Side-chain swaps in a minibinder against UPF0297 protein CHY_0540

The target is UPF0297 protein CHY_0540 from Carboxydothermus hydrogenoformans.

Target sequence: MGEDMEKTMRFGFDKEKNTKHKALLLTIYEALQEKGYNPINQLVGYLLSGDPAYITSHKNARNLIRKIERDELLEELLKVYLERE

Starting binder sequence: SKLLLKILRKLIKIFFKIQEKIKENVKKLAEEQGIEFSANPLMGQVDPSSPSGAMHILLFKLLKKSLKIFLKIVKKVKKIVENQ

Computed backbone of the complex, before any changes:
Amino acid sequence: MGEDMEKTMRFGFDKEKNTKHKALLLTIYEALQEKGYNPINQLVGYLLSGDPAYITSHKNARNLIRKIERDELLEELLKVYLERE
Amino acid sequence: SKLLLKILRKLIKIFFKIQEKIKENVKKLAEEQGIEFSANPLMGQVDPSSPSGAMHILLFKLLKKSLKIFLKIVKKVKKIVENQ
């Protein structure tokens, strides 16, 4: 799970919005990792609850996650999830 | 397919409404028991033996269970739409 998410974040897509979301998520992932958290657990906690406190303030990551609409993120993740089957 | 995407968007809206209801219900339960409750965003710092920590663990369990049910529904809908 975390390794597949990381690889997806490293490979850009042509769509501008998708590329912007991946870049933001990668920055947030690295900030969480630098602070010693499991980045996937914290991102999942945020996605499920909507509480930005799951995201560290380190490197401005908490403000960065607010730029991503949760419903749009979930839609993007579901598209990848369902296309693999 | 465009039909599948339309259905998924509706399911996502319903999913987040359920997530909000779960949060509201757990917050209400904590208030009724006199437990100070905040959404503890840093799961590695939760003390499960404390009343507040126990509430955070319950919240996260319920939110994750809701996600598991949602994903099962999404898979079934995809099969129905594609086999239709």

All structures and binding effects described here are computed predictions, and none has been measured.

After L5N/R9V/I12L/F16E, the binder is predicted to show a large loss in affinity relative to the starting design, which remains the current lead. All four original residues lie in the binder's first helix. L5 and R9 touch target E75, R9 through a salt bridge, while I12 and F16 both cover target D71 and L74. The candidate cannot be placed reliably, but losing the salt bridge and putting glutamate beside the target's acidic D71 are plausible costs.

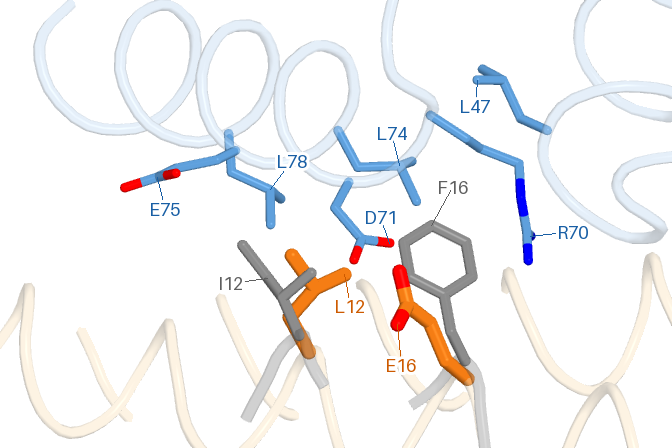
I12L and F16E near target R70, D71, L74 and E75, with old side chains in gray, new ones in orange and target residues in blue. The close-ups each come from a single predicted structure, whose polar contacts are dashed; only those that persist from model to model count as bonds in the text.

F15L/N40A/L42S/L67F greatly weakens predicted binding. In the current lead, F15 of the first helix meets target L74, L67 of the second helix meets target L48, and in the connecting loop L42 rests on target Y37 while N40 grazes target Y54. With no dependable model of the new complex, the loss cannot be traced to one swap.

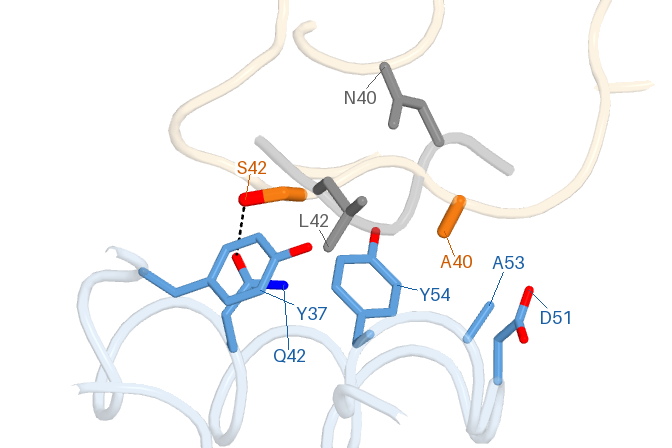
L42S and N40A with target Y37, Q42, D51, A53 and Y54.

The A39K/L42K/L63V variant loses much of its predicted affinity. Binder A39 has no consistent partner beforehand, but L42 contacts target Y37, and L63, in the second helix, contacts target L48 and S49. The added positive charge in the loop or the shorter valine could be responsible, though the candidate's placement is too uncertain to tell.

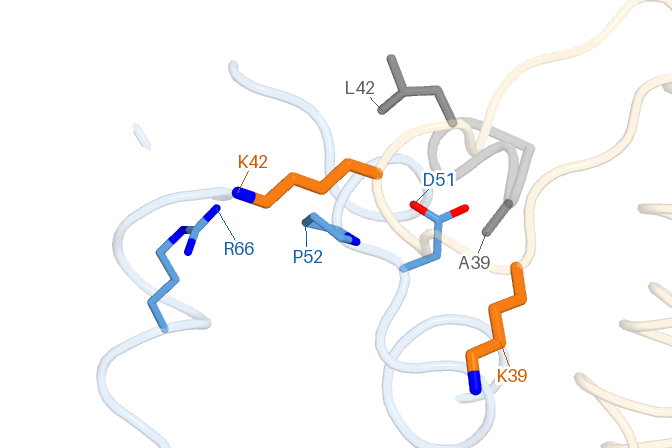
L42K and A39K with target D51, P52 and R66, the old binder superimposed on the new pose.

In this model, K78V appears to leave the binder about as good at binding the target as before, and the swap is not kept. Late in the second helix, valine leans on target L82 as lysine does, suggesting that this contact needs no charge. Elsewhere, binder L42 gains backbone hydrogen bonds to target Y37 and A53, while binder M43 leaves target Y54.

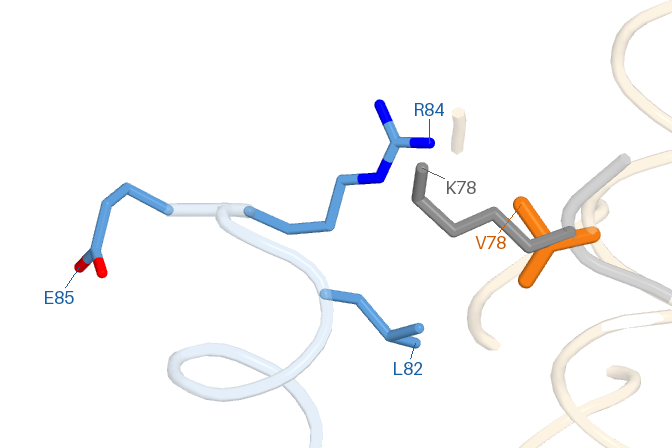
K78V with target L82, R84 and E85.

The predicted affinity of the Q33N/N40A/L42Q/K64L variant, set against the current lead, comes out roughly even, so the lead stands. In the binder loop, A40 touches target D51, and Q42 replaces leucine's packing against target Y37 with a backbone hydrogen bond. Binder L64 settles against target L48, and position 33 stays off the interface. These contacts bring no evident net benefit.

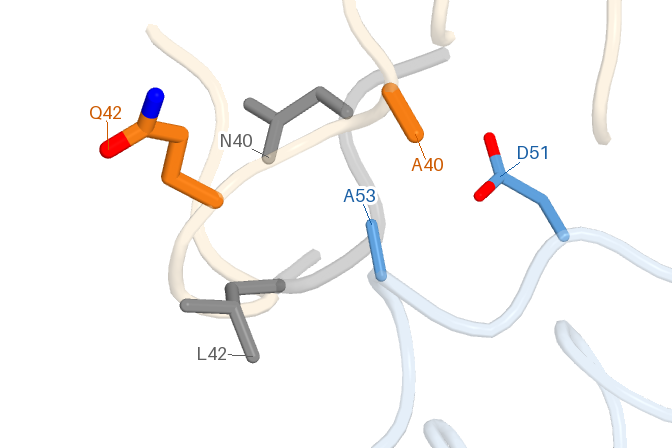
L42Q and N40A with target D51 and A53, the old binder superimposed on the new pose.

After F16W/K23D/V74M, the binder is expected to show a steep loss in affinity. The current lead sets F16 against target R70, D71 and L74, hydrogen-bonds K23 to the backbone of target S49, and rests V74 on target L82. No reliable pose emerges for the candidate. The two larger side chains may crowd their sites, and aspartate cannot donate lysine's hydrogen bond.

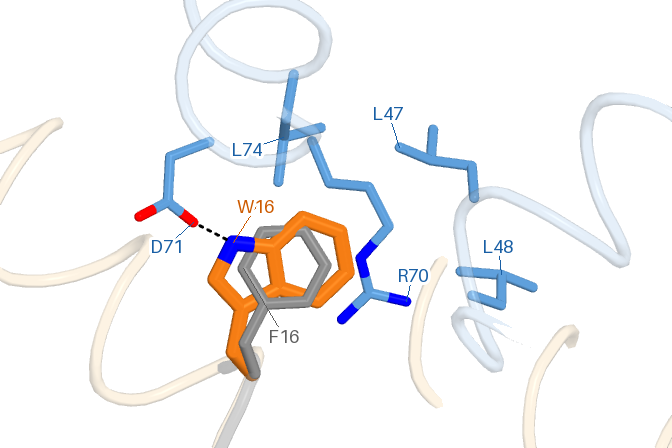
F16W with target L47, L48, R70, D71 and L74.

E20L/P41I/F70Y/K78Y sharply weakens modelled binding and leaves the binder's orientation unresolved. Binder E20 and P41 only skim the target beforehand, whereas F70 lies against target L74 and L78, and K78 against target L82. A tyrosine hydroxyl at position 70 may be unwelcome among leucines, and removing proline may loosen the loop, but neither effect is isolated.

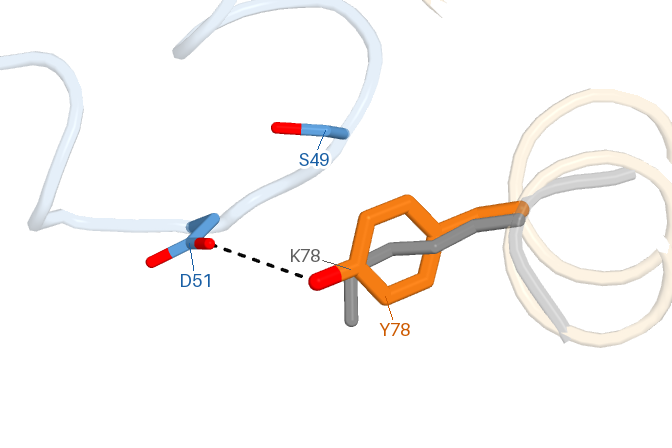
K78Y with target S49 and D51, the old binder superimposed on the new pose.

The F16Q/P41M/K75F variant loses predicted affinity by a wide margin. It removes the binder's F16 ring from target R70, D71 and L74 and replaces the loop proline. It also gives up binder K75, which hydrogen-bonds to target Y81 and forms a salt bridge with target E85. Any of these changes could matter, and the new complex is too uncertain to distinguish them.

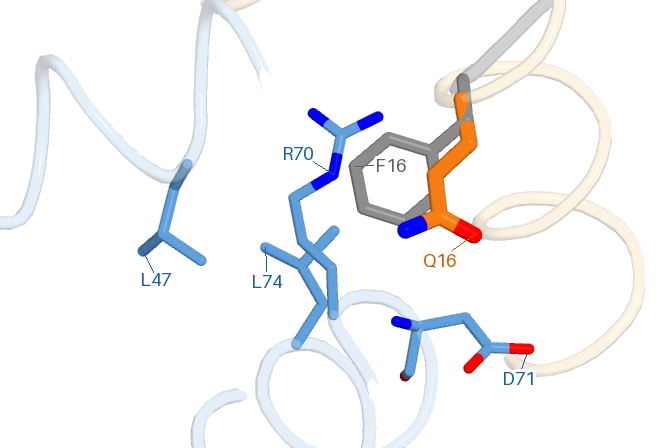
F16Q with target L47, R70, D71 and L74.

In this model, K78S appears to leave the binder better at binding the target, and this candidate becomes the current lead. Serine retains lysine's contact with target L82, while binder K75 loses its hydrogen bond to target Y81. The gain belongs to this one swap, but the contacts do not explain it.

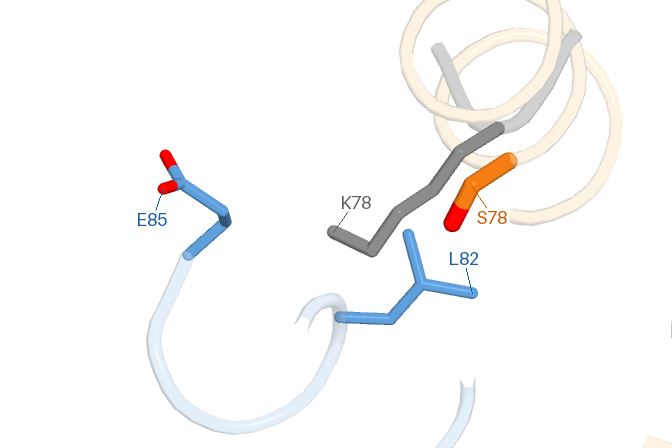
K78S with target L82 and E85.

The computed affinity of the A39S/N40S/K76Q/S78K variant comes out behind that of the current lead. Binder S39 still only brushes target D51, and Q76 has no steady partner. The restored K78 forms a salt bridge with target E85, but binder position 40 loosens from target A53, and binder L42 leaves target Y37 and Y54. The loop changes may contribute, as may the reversal of K78S.

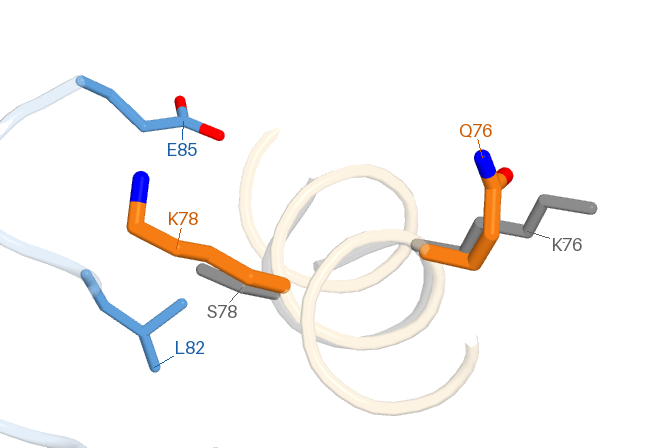
S78K and K76Q with target L82 and E85.

After P41A/L63N/K64E, the binder is predicted to show a large drop in affinity. In the current lead, P41 nestles against target D51, A53 and Y54, L63 covers target L48 and S49, and K64 just reaches target L48. Shortening the side chains at 41 and 63 may thin the packing at both patches, although there is no trustworthy pose to confirm this.

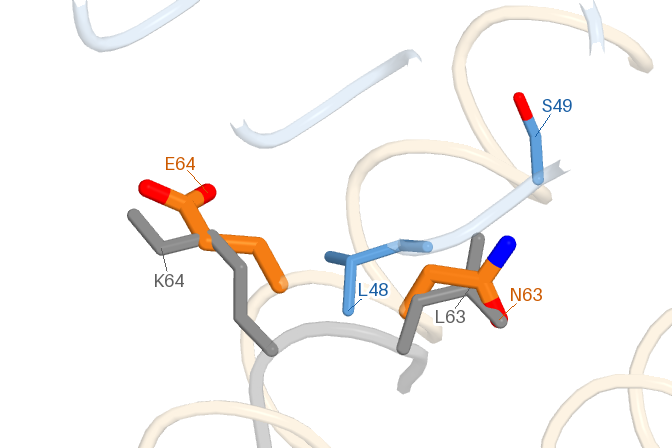
L63N and K64E with target L48 and S49.

L4F/A39Q/N40Y/V74Y severely weakens predicted binding. Binder L4 and A39 make only marginal contacts in the current lead, while N40 sits against target A53 and V74 against target L78 and L82. Every swap adds bulk, so crowding is a possible cause, but the candidate has no well-defined binding mode.

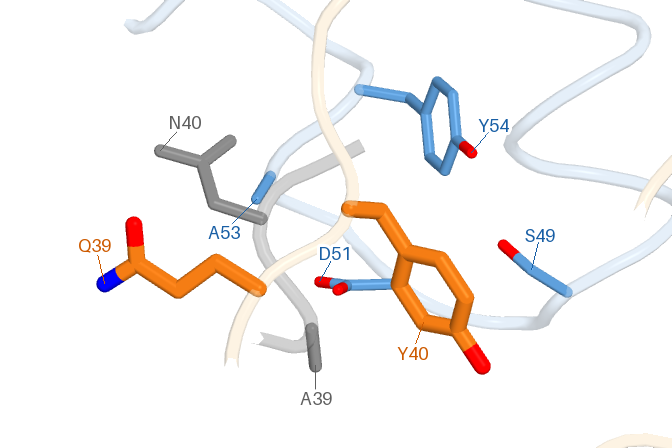
N40Y and A39Q with target S49, D51, A53 and Y54.

The N40L/M43D/L63Q variant gains predicted affinity and becomes the current lead, retaining K78S. Where binder M43 simply leans on target Y54, D43 hydrogen-bonds to target Y37 and T56 and forms a salt bridge with target R62. It also makes backbone hydrogen bonds with target Q42 and A53, and binder G44 pairs with the backbone of that same alanine. Binder L40 spreads across target D51, A53 and Y54, while Q63 stays against target L48 and hydrogen-bonds to its backbone. A short carboxylate seems well suited to a site offering two hydroxyls and an arginine, though the three swaps share the credit.

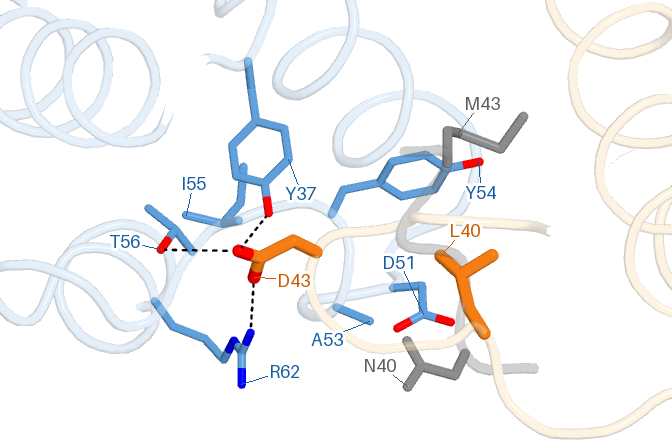
M43D and N40L with target Y37, D51, A53, Y54, T56 and R62, the old binder superimposed on the new pose.

In this model, L5N/F16I/D43V/Q45W appears to leave the binder far worse at binding the target. Binder V43 still touches target Y37 but cannot reproduce aspartate's side-chain hydrogen bonds or salt bridge, and W45 loses glutamine's contact with that tyrosine. In the first helix, N5 leaves target E75, and I16 keeps target D71 and L74 but falls short of target R70. The damage probably involves both loop and helix.

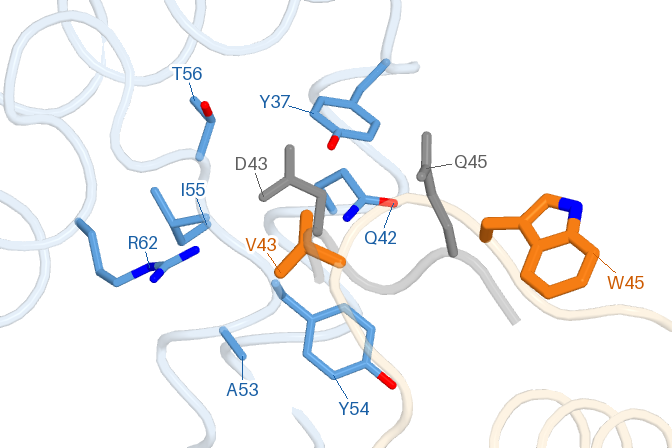
D43V and Q45W with target Y37, A53, Y54, T56 and R62.

The predicted affinity of the L42E/L67F/S78K/E82K variant comes out slightly ahead, and all four swaps pass into the current lead. Binder E42 turns a glancing contact with target R62 into a salt bridge. Binder F67 keeps leucine's contacts with target M5 and L48 and extends to target M9 and L74, a nonpolar patch suited to a ring. Binder K78 hydrogen-bonds to the backbone of target L82, while binder position 82 remains free. No swap is isolated, and both L67F and S78K also occur in earlier losing candidates, so their value may depend on context.

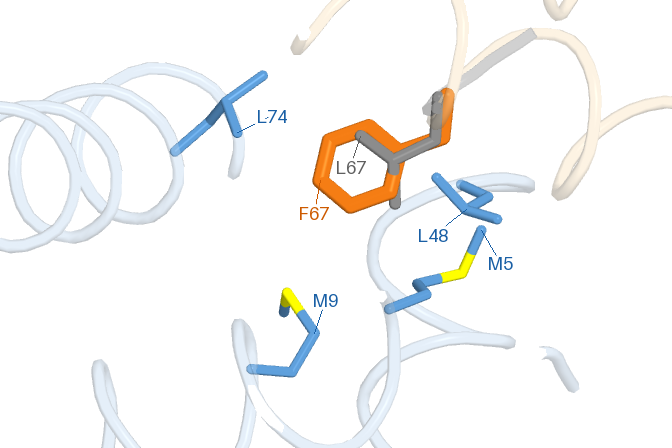
L67F with target M5, M9, L48 and L74.

After F15L/E32N/D43G/K82E, the binder is expected to show a loss in affinity, and the current lead is retained. Binder G43 preserves the backbone hydrogen bonds with target Q42 and A53 but forfeits aspartate's links to target Y37, T56 and R62. Binder L15 only grazes target L74, whereas F15 covers target L48 and L74. Binder positions 32 and 82 make no lasting contact, so the swaps at 15 and 43 are the likelier causes.

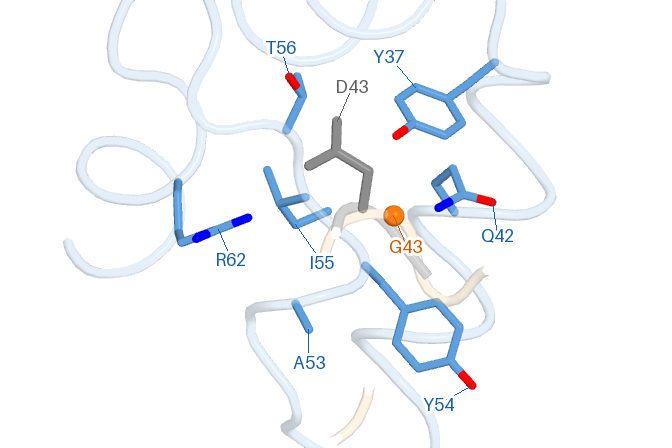
D43G with target Y37, Q42, A53, T56 and R62.

The best design overall carries N40L/L42E/M43D/L63Q/L67F/E82K, with position 78 back to its original lysine. It is predicted to bind far better than the starting design, and its interface is modelled with confidence.

Final binder sequence: SKLLLKILRKLIKIFFKIQEKIKENVKKLAEEQGIEFSALPEDGQVDPSSPSGAMHILLFKLQKKSFKIFLKIVKKVKKIVKNQ

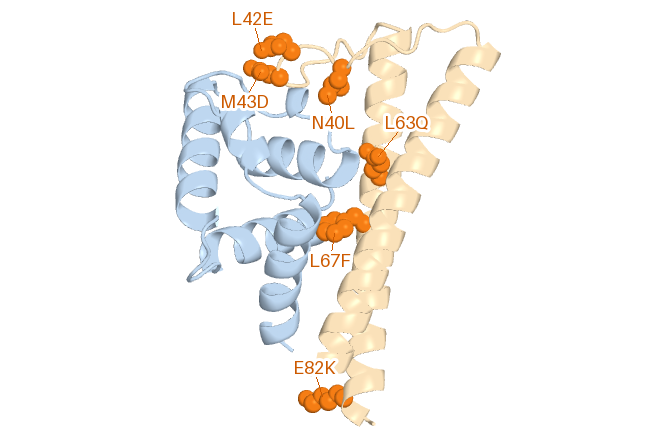
The final complex, with the target in pale blue, the binder in pale orange and side chains that differ from the start as orange spheres.

The predictions favor a binder whose two helices cover the target's L48, L74, L78 and L82 with nonpolar side chains: isoleucine at 12, phenylalanines at 15, 16, 67 and 70, and a compact valine at 74. Alongside these, the binder's basic R9 and K75 pair with target E75 and E85. In the loop, the favored combination is a leucine at 40 over target A53 and Y54, an aspartate at 43 reaching target Y37, T56 and R62, and, more tentatively, a glutamate at 42 sharing that arginine. Binder position 63 accommodates glutamine, and position 78 accepts lysine, valine or serine, with serine best as a single swap.

The predictions disfavor replacing binder F16, shrinking F15, enlarging V74 or removing the carboxylate at 43. Each of these cautions comes from candidates carrying several swaps, so it reflects a recurring pattern rather than an isolated effect.